The target is a helix-turn-helix domain-containing protein from Actinomycetes.

Target sequence: MNPDAERFTTLTLDEVAALPAVVDLMTAARALGIGRTTAYGLARNDDFPCPLLRVGGEYRVPTTGLLRALGIDPSIR

Starting nanobody, numbered sequentially: EVQLLESGGGEVQPGGSLRLSCAASGFTFSTYNMHWYRQAPGKQREWVSTINYFGFTVYASSVKGRFTISRDNAKNTLYLQMSSLRAEDTAVYYCAKNLGPDDVDDDNLYWGQGTLVTVKP

Structure prediction before any mutation:
Amino acid sequence: MNPDAERFTTLTLDEVAALPAVVDLMTAARALGIGRTTAYGLARNDDFPCPLLRVGGEYRVPTTGLLRALGIDPSIR
Amino acid sequence: EVQLLESGGGEVQPGGSLRLSCAASGFTFSTYNMHWYRQAPGKQREWVSTINYFGFTVYASSVKGRFTISRDNAKNTLYLQMSSLRAEDTAVYYCAKNLGPDDVDDDNLYWGQGTLVTVKP
């Protein structure tokens, strides 16, 4: 039995546009099209492609910075 | 049948440039996130760059500013433009795709056969 066979998928552009103001690292990674190992590696090396906050040992990603990095026009809201 | 066929590798002097290509077939190329990895002799395979399905790019710090990933969805081809090459860039370079469309799992990738890049002093 493989109970952990869940897949991580890239978010659609519509899903990215509907994200809350701040998301966790893996939600940002799904929007960027990168996996967990890559995302945490970039975060640890201060190479993440958009603004990143550390809150209580967790990474948090402001959605406005994520949208700008993806080239998505935030004015569509 | 899925195929990823890399080409463009070869020998180059330090500071030189090469362009790698990966011809893709057997799947809907435009819906997949695509990646380049490399493996130097005696080392583990390492991530180089990713281009997502709508064209966003991201790079490992060791290659940022020197390598450019791109895709041509009309030709089903992934590219890696390499410049300012260094001895430490010597490796077999692999084109990789996720197993499913929109999939971001980097533990299970479909790999090409690889193309050798040698940067000689």
């Amino acid at each position: 039995m493989n109970p952990d066979a869940e897949r991580f998928t890239t978010l659609t552009l519509d899903e990215v546009a509907a994200l809350p103001a701040v998301v966790d690292l893996m939600t940002a990674a799904r929007a960027l099209g990168i996996g967990r190992t890559t995302a945490y590696g970039l975060a640890r090396n201060d190479d993440f492609p958009c603004p990143l906050l550390r809150v209580g040992g967790e990474y948090r990603v402001p959605t406005t910075g994520l949208l700008r990095a993806l080239g998505i026009d935030p004015s569509i809201r | 049948e899925v195929q990823l066929l890399e080409s463009g590798g070869g020998e180059v002097q330090p500071g030189g440039s090469l362009r790698l290509s990966c011809a893709a077939s057997g799947f809907t190329f435009s819906t997949y996130n695509m990646h380049w990895y490399r493996q130097a002799p005696g080392k583990q395979r390492e991530w180089v760059s990713t281009i997502n399905y709508f064209g966003f790019t991201v790079y490992a710090s060791s290659v940022k500013g020197r390598f450019t990933i791109s895709r041509d969805n009309a030709k089903n081809t992934l590219y890696l433009q390499m410049s300012s090459l260094r001895a430490e860039d010597t490796a077999v370079y692999y084109c990789a795709k996720n197993l499913g469309p929109d999939d971001v799992d980097d533990d299970n990738l479909y790999w090409g056969q690889g193309t050798l890049v040698t940067v000689k002093p």

All structures and binding effects here come from computation rather than experiment.

## Trial 1: Position 103

Changing aspartate 103 to serine in CDR3 leaves the score about level, so the starting nanobody remains the current lead. Either side chain only grazes the target loop around Phe8 and Thr10.

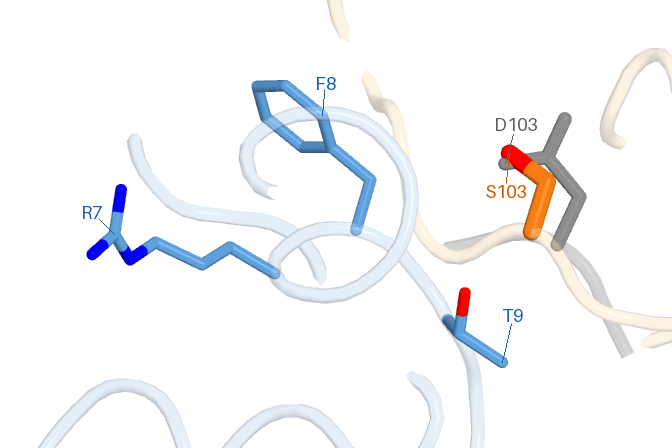
Aspartate 103 (gray) to serine (orange), with target Arg7, Phe8 and Thr9 (blue). Only one of the repeated predictions is pictured each time, with dashes for its possible hydrogen bonds; a bond that most other predictions lack is treated as absent in the text.

## Trial 2: Positions 102 and 103

Aspartate 102 to serine with aspartate 103 to threonine is also a tie. Binder residue 102 loses one hydrogen bond to target Thr10 but keeps the backbone-to-backbone one, which needs no particular side chain.

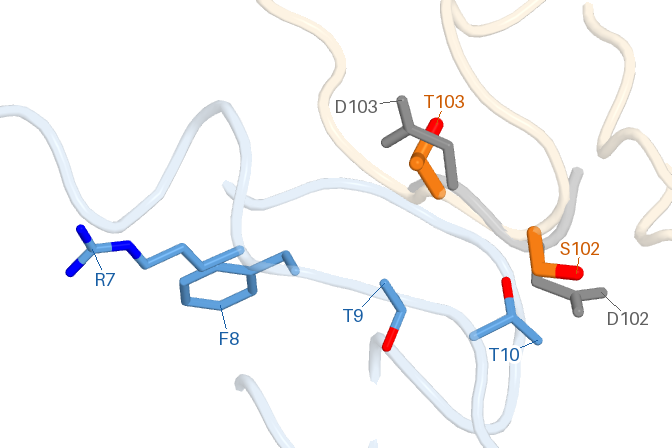
Aspartate 102 to serine and aspartate 103 to threonine, beside target Arg7 through Thr10.

## Trial 3: Positions 53 and 56

In CDR2, tyrosine 53 to leucine plus phenylalanine 56 to tyrosine scores much like the current lead. Binder Leu53 still rests against target Thr10, though the hydrogen bond to the Leu11 backbone goes. The new ring at 56 covers the same hydrophobic target patch: Leu32, Pro49, Ala69 and Leu70.

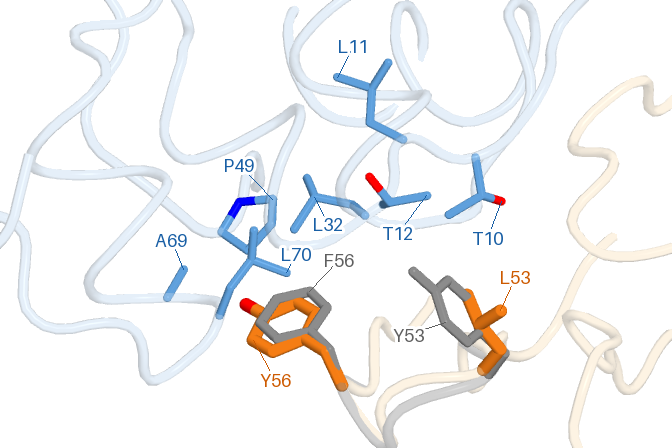
Tyrosine 53 to leucine and phenylalanine 56 to tyrosine, near target Thr10, Leu32 and Leu70.

## Trial 4: Positions 54 and 105

Phenylalanine 54 to leucine and aspartate 105 to serine make no real difference together. The smaller Leu54 keeps target Leu13 but loses Leu70, while binder residue 105 only brushes target Phe8 either way.

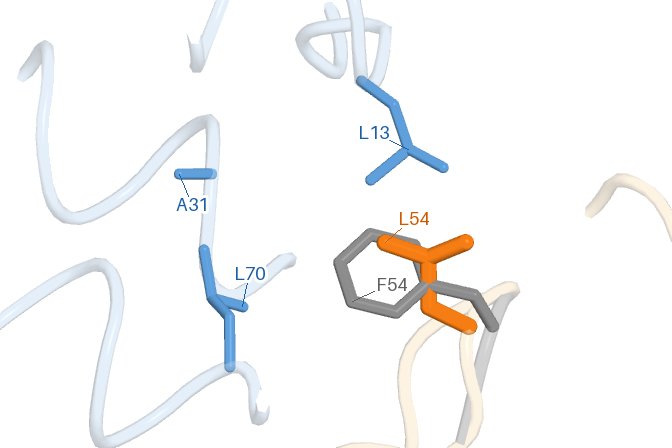
Phenylalanine 54 to leucine, with target Leu13, Ala31 and Leu70.

## Trial 5: Positions 52 and 104

Asparagine 52 to arginine with valine 104 to isoleucine is superior by the score and becomes the current lead. Asparagine hydrogen-bonds to the target's Leu32 backbone, whereas the longer arginine bonds to Thr10 and the backbones of Leu11 and Ala31. In CDR3, isoleucine preserves the backbone pairing with target Phe8 and Gly35 and adds packing against Ile34 and Gly35.

The pose also shifts: framework Trp47 gains target Ile34 and Pro49, and binder Asn33 loses its bond to target Thr10. Neither change can be credited alone.

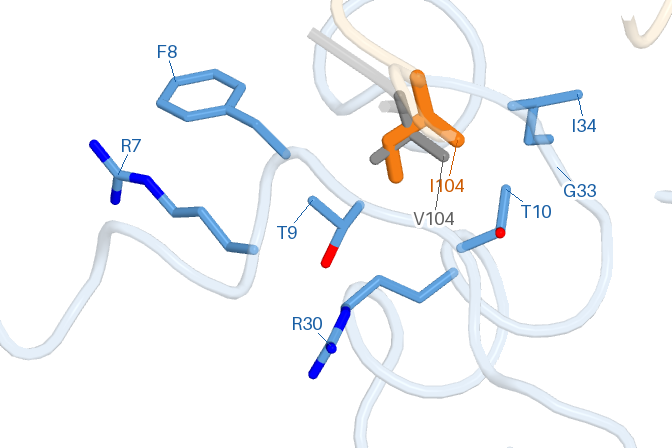
Valine 104 to isoleucine, among target Phe8, Thr10, Arg30 and Ile34.

## Trial 6: Positions 52 and 104

Arginine 52 to asparagine plus isoleucine 104 to threonine is inferior by the score. The pose moves, and binder Thr104 loses both backbone bonds, only skimming target Gly35. Since the similarly sized valine stays seated alongside Asn52 in the starting nanobody, threonine's polarity is a plausible cause.

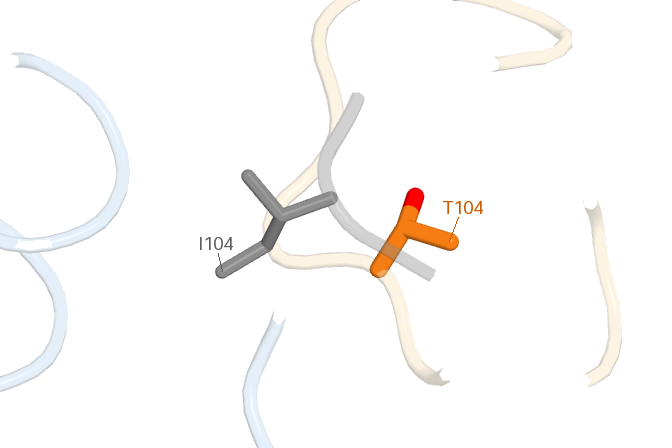
Isoleucine 104 to threonine, with the old binder laid onto the new pose.

## Trial 7: Position 56

Phenylalanine 56 to tryptophan ties with the current lead. In this pose, the phenylalanine lies against target Leu13, Leu70 and Ile72. The larger ring also reaches Val16, with no predicted benefit.

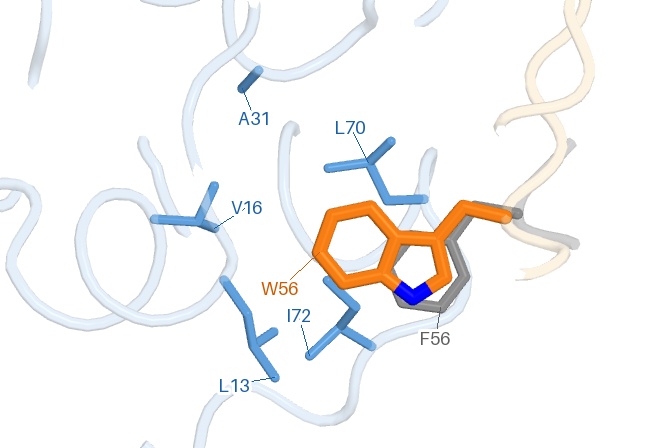
Phenylalanine 56 to tryptophan, with target Leu13, Val16, Leu70 and Ile72.

## Trial 8: Positions 56 and 58

Combining phenylalanine 56 to isoleucine with valine 58 to aspartate is far inferior by the score. The variant cannot be placed reliably, so its contacts are unknown. Binder Val58 touches target Leu32 in the current lead, and burying a charge there is probably costly, though losing the ring may contribute.

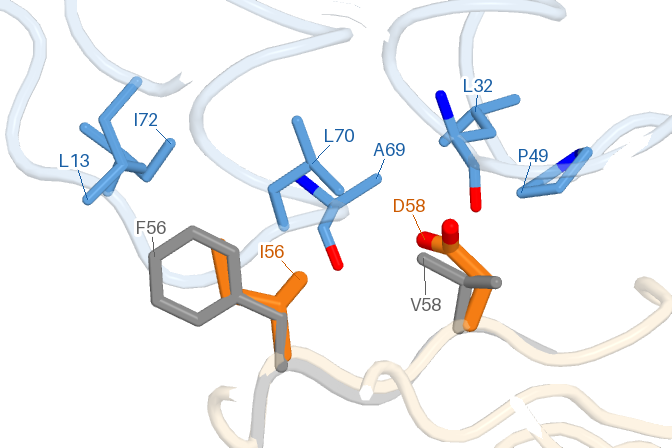
Phenylalanine 56 to isoleucine and valine 58 to aspartate, overlaid on the earlier pose near target Leu13, Leu32 and Leu70.

## Trial 9: Position 104

Isoleucine 104 to tryptophan gives an inferior score. The indole touches more of the target, including Met26 and Arg36, but the backbone-to-backbone bonds with Phe8 and Gly35 go, although a hydrogen bond to Phe8 remains. Framework Ser61 and Ser62 also lose bonds to target Asp47. The extra bulk apparently disturbs the fit.

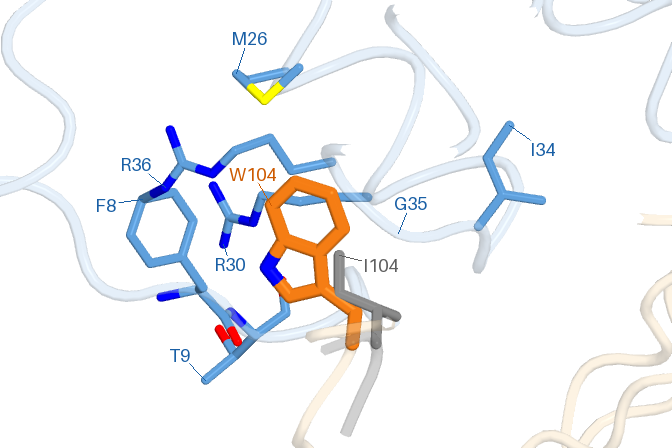
Isoleucine 104 to tryptophan, with target Phe8, Met26, Gly35 and Arg36.

## Trial 10: Positions 29 and 31

With phenylalanine 29 to valine and threonine 31 to serine, the design is superior by the score, and both are kept. Neither CDR1 position makes lasting contact with the target before or after. Binder Arg52 gains packing against target Leu32, perhaps indirectly, but the contacts do not really explain the result.

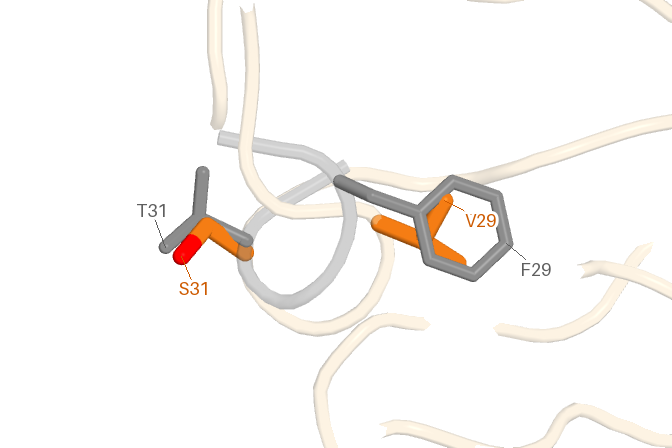
Phenylalanine 29 to valine and threonine 31 to serine in the binder.

## Trial 11: Positions 52 and 104

Arginine 52 to glutamate with isoleucine 104 to methionine is far inferior to the current lead, and no dependable pose emerges. Glutamate cannot replace arginine as a hydrogen-bond donor to the target backbone at Leu11 and Ala31. That may matter, but methionine's effect cannot be separated out.

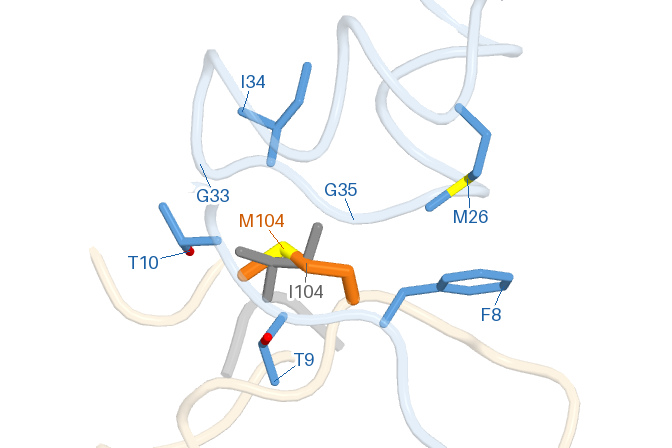
Isoleucine 104 to methionine, with target Phe8, Met26 and Ile34.

## Trial 12: Positions 52 and 99

Arginine 52 to asparagine plus leucine 99 to aspartate comes out even. Binder Asn52 makes only glancing contacts, and CDR3 residue 99 has no steady ones either way. Binder Asn33 and Asp102 gain hydrogen bonds to target Thr10, possibly compensating for the arginine's lost bonds.

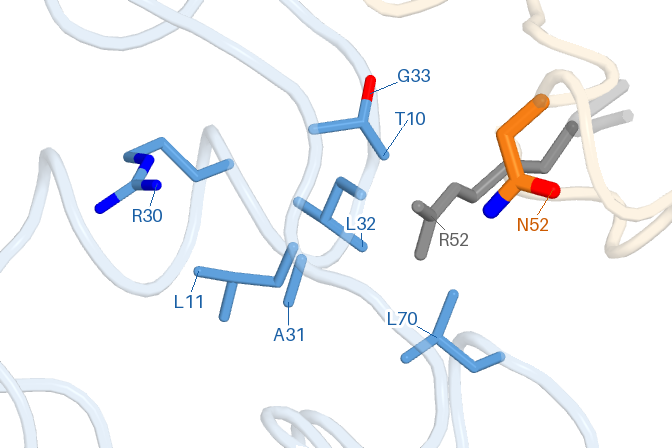
Arginine 52 to asparagine, near target Thr10, Leu11, Ala31 and Leu32.

## Trial 13: Position 54

Phenylalanine 54 to glutamate is far superior by the score and gives a new current lead. Both side chains lie against target Leu13. Target Thr10 gains hydrogen bonds from binder Asn33 and Asp102 while losing the one from Arg52. Glutamate may keep its hydrocarbon stem against the leucine and its charge in water, but the contacts do not account for so large a gain.

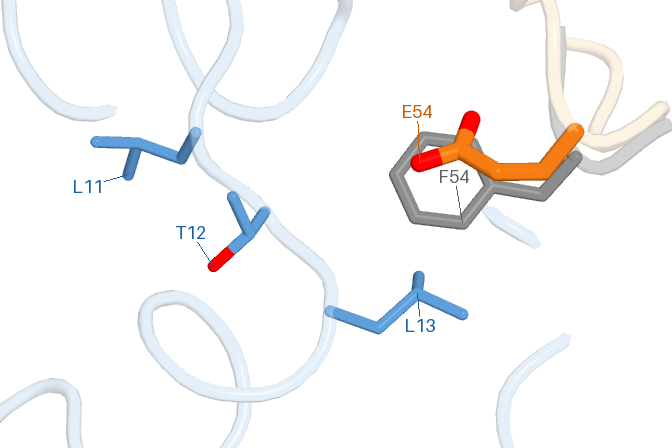
Phenylalanine 54 to glutamate, beside target Leu11, Thr12 and Leu13.

## Trial 14: Positions 53 and 56

Tyrosine 53 to tryptophan with phenylalanine 56 to methionine hardly moves the score. Tryptophan keeps target Thr10, and methionine keeps Leu13, Leu70 and Ile72, suggesting that this patch needs no aromatic ring. Binder Ile104 loses its backbone bond to target Phe8 without evident cost.

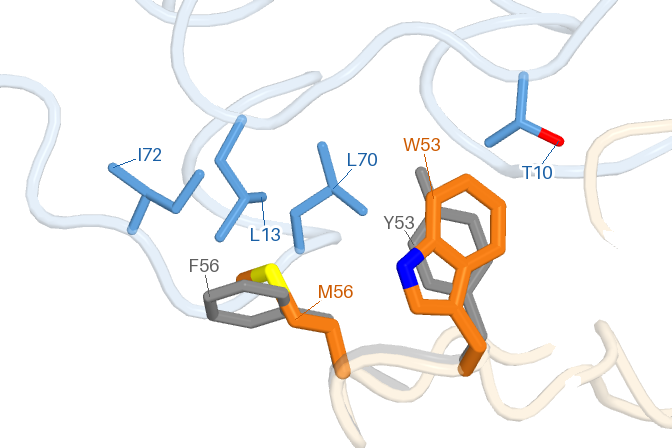
Tyrosine 53 to tryptophan and phenylalanine 56 to methionine, with target Thr10, Leu13, Leu70 and Ile72.

## Trial 15: Position 104

Isoleucine 104 to valine is on a par with the current lead. Valine retains both backbone bonds and all the packing except that against target Gly35, so the extra methyl group seems dispensable.

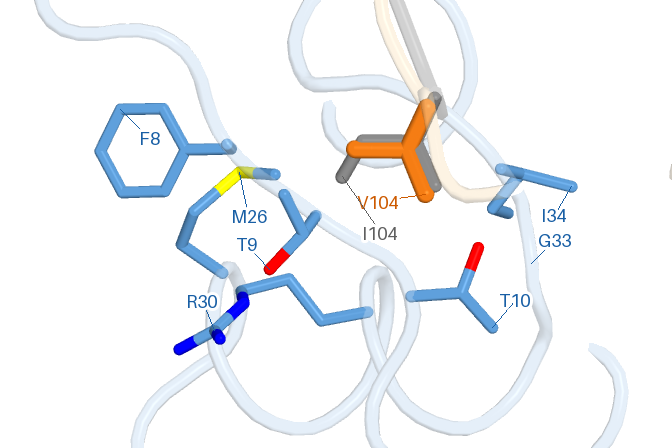
Isoleucine 104 to valine, among target Phe8, Arg30 and Ile34.

## Trial 16: Position 59

Changing tyrosine 59 to glycine in CDR2 is neutral by the score. Either residue only skirts target Pro49, so the ring seems to offer the interface little. Binder Val58 picks up contacts with target Pro49 and Ala69.

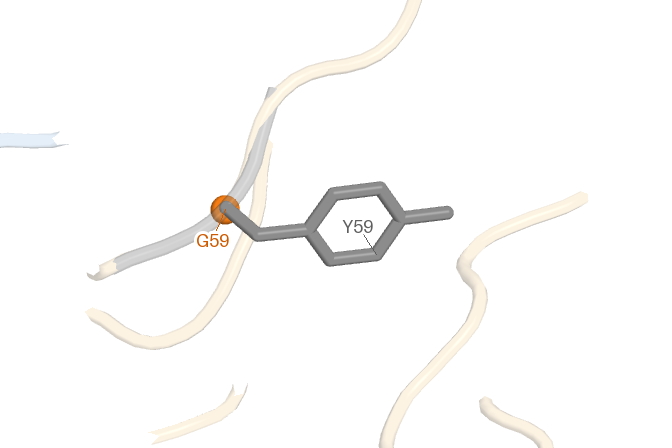
Tyrosine 59 to glycine in the binder.

## Trial 17: Position 58

Valine 58 to tryptophan proves far inferior by the score. It keeps target Leu32 and Leu70 and adds Pro49, Leu66 and Ala69, while binder Phe56 loses target Ile72. Despite the added contacts, the indole probably crowds a site suited to a small hydrophobic group.

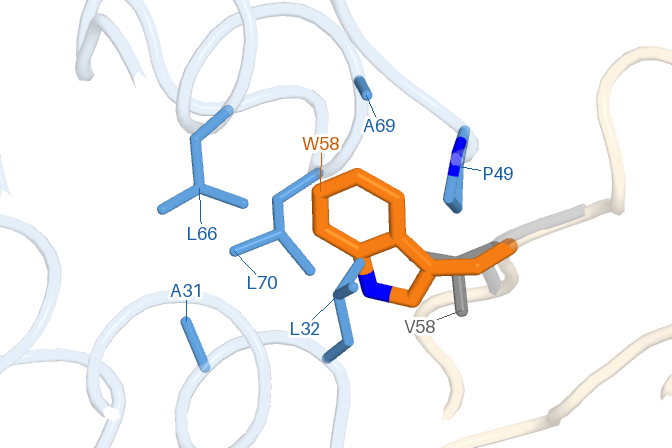
Valine 58 to tryptophan, with target Leu32, Pro49, Leu66 and Leu70.

## Trial 18: Position 104

Isoleucine 104 to tyrosine is inferior to the current lead. The backbone bonds survive, but packing against target Thr10 and Gly35 goes, and binder Glu54 leaves target Leu13. As with tryptophan, a large ring here seems to unsettle contacts elsewhere.

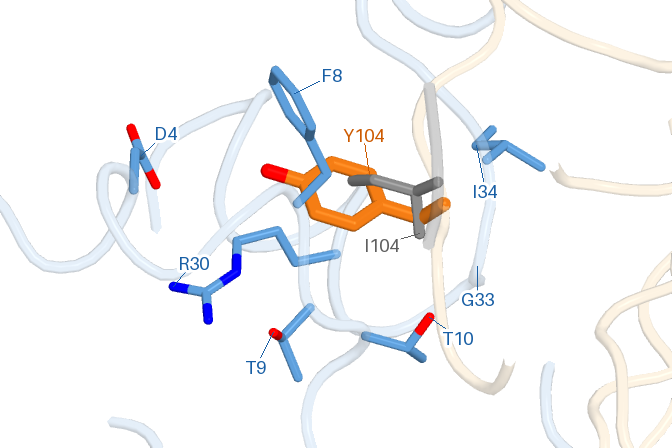
Isoleucine 104 to tyrosine, near target Asp4, Phe8, Arg30 and Ile34.

## What the predictions favor

The best design comes from trial 13 and is far superior to the start by the score. It carries Val29, Ser31, Arg52, Glu54 and Ile104.

Final sequence: EVQLLESGGGEVQPGGSLRLSCAASGFTVSSYNMHWYRQAPGKQREWVSTIRYEGFTVYASSVKGRFTISRDNAKNTLYLQMSSLRAEDTAVYYCAKNLGPDDIDDDNLYWGQGTLVTVKP

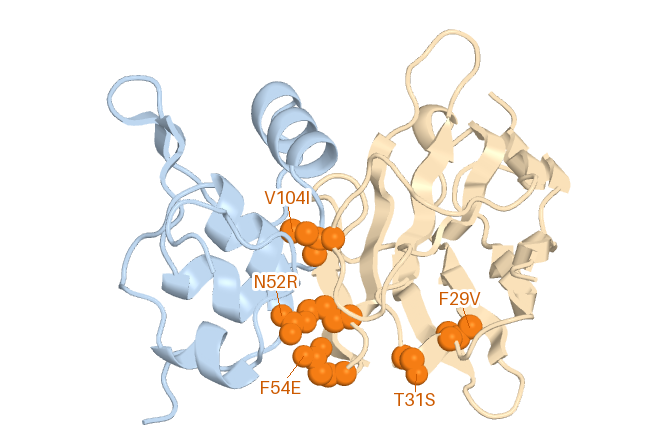
The final complex, with the target pale blue, the binder pale orange and side chains differing from the start as orange spheres.

The predictions favor isoleucine or valine at binder position 104, with its backbone paired to target Phe8 and Gly35. In CDR2 they favor glutamate at 54, a sizeable hydrophobic side chain at 56 and a compact valine at 58, together covering target Leu13, Leu32, Leu70 and Ile72. Position 52 suits a hydrogen-bond donor, though arginine is not indispensable. Val29 and Ser31 help as a pair without steady target contact.

Binder Asn33 and Asp102 hold target Thr10. Other modelled supports go untested: binder Trp47 against target Ile34, Leu42 and Pro49, binder Ser61 and Ser62 at target Asp47, and binder Tyr37, Asp106 and Asp107 at target Thr37 and Thr38.

The predictions disfavor large rings at 58 and 104, even when they add contacts. Aspartate at 58, glutamate at 52 and threonine at 104 also look worth avoiding, though each appears only alongside another change.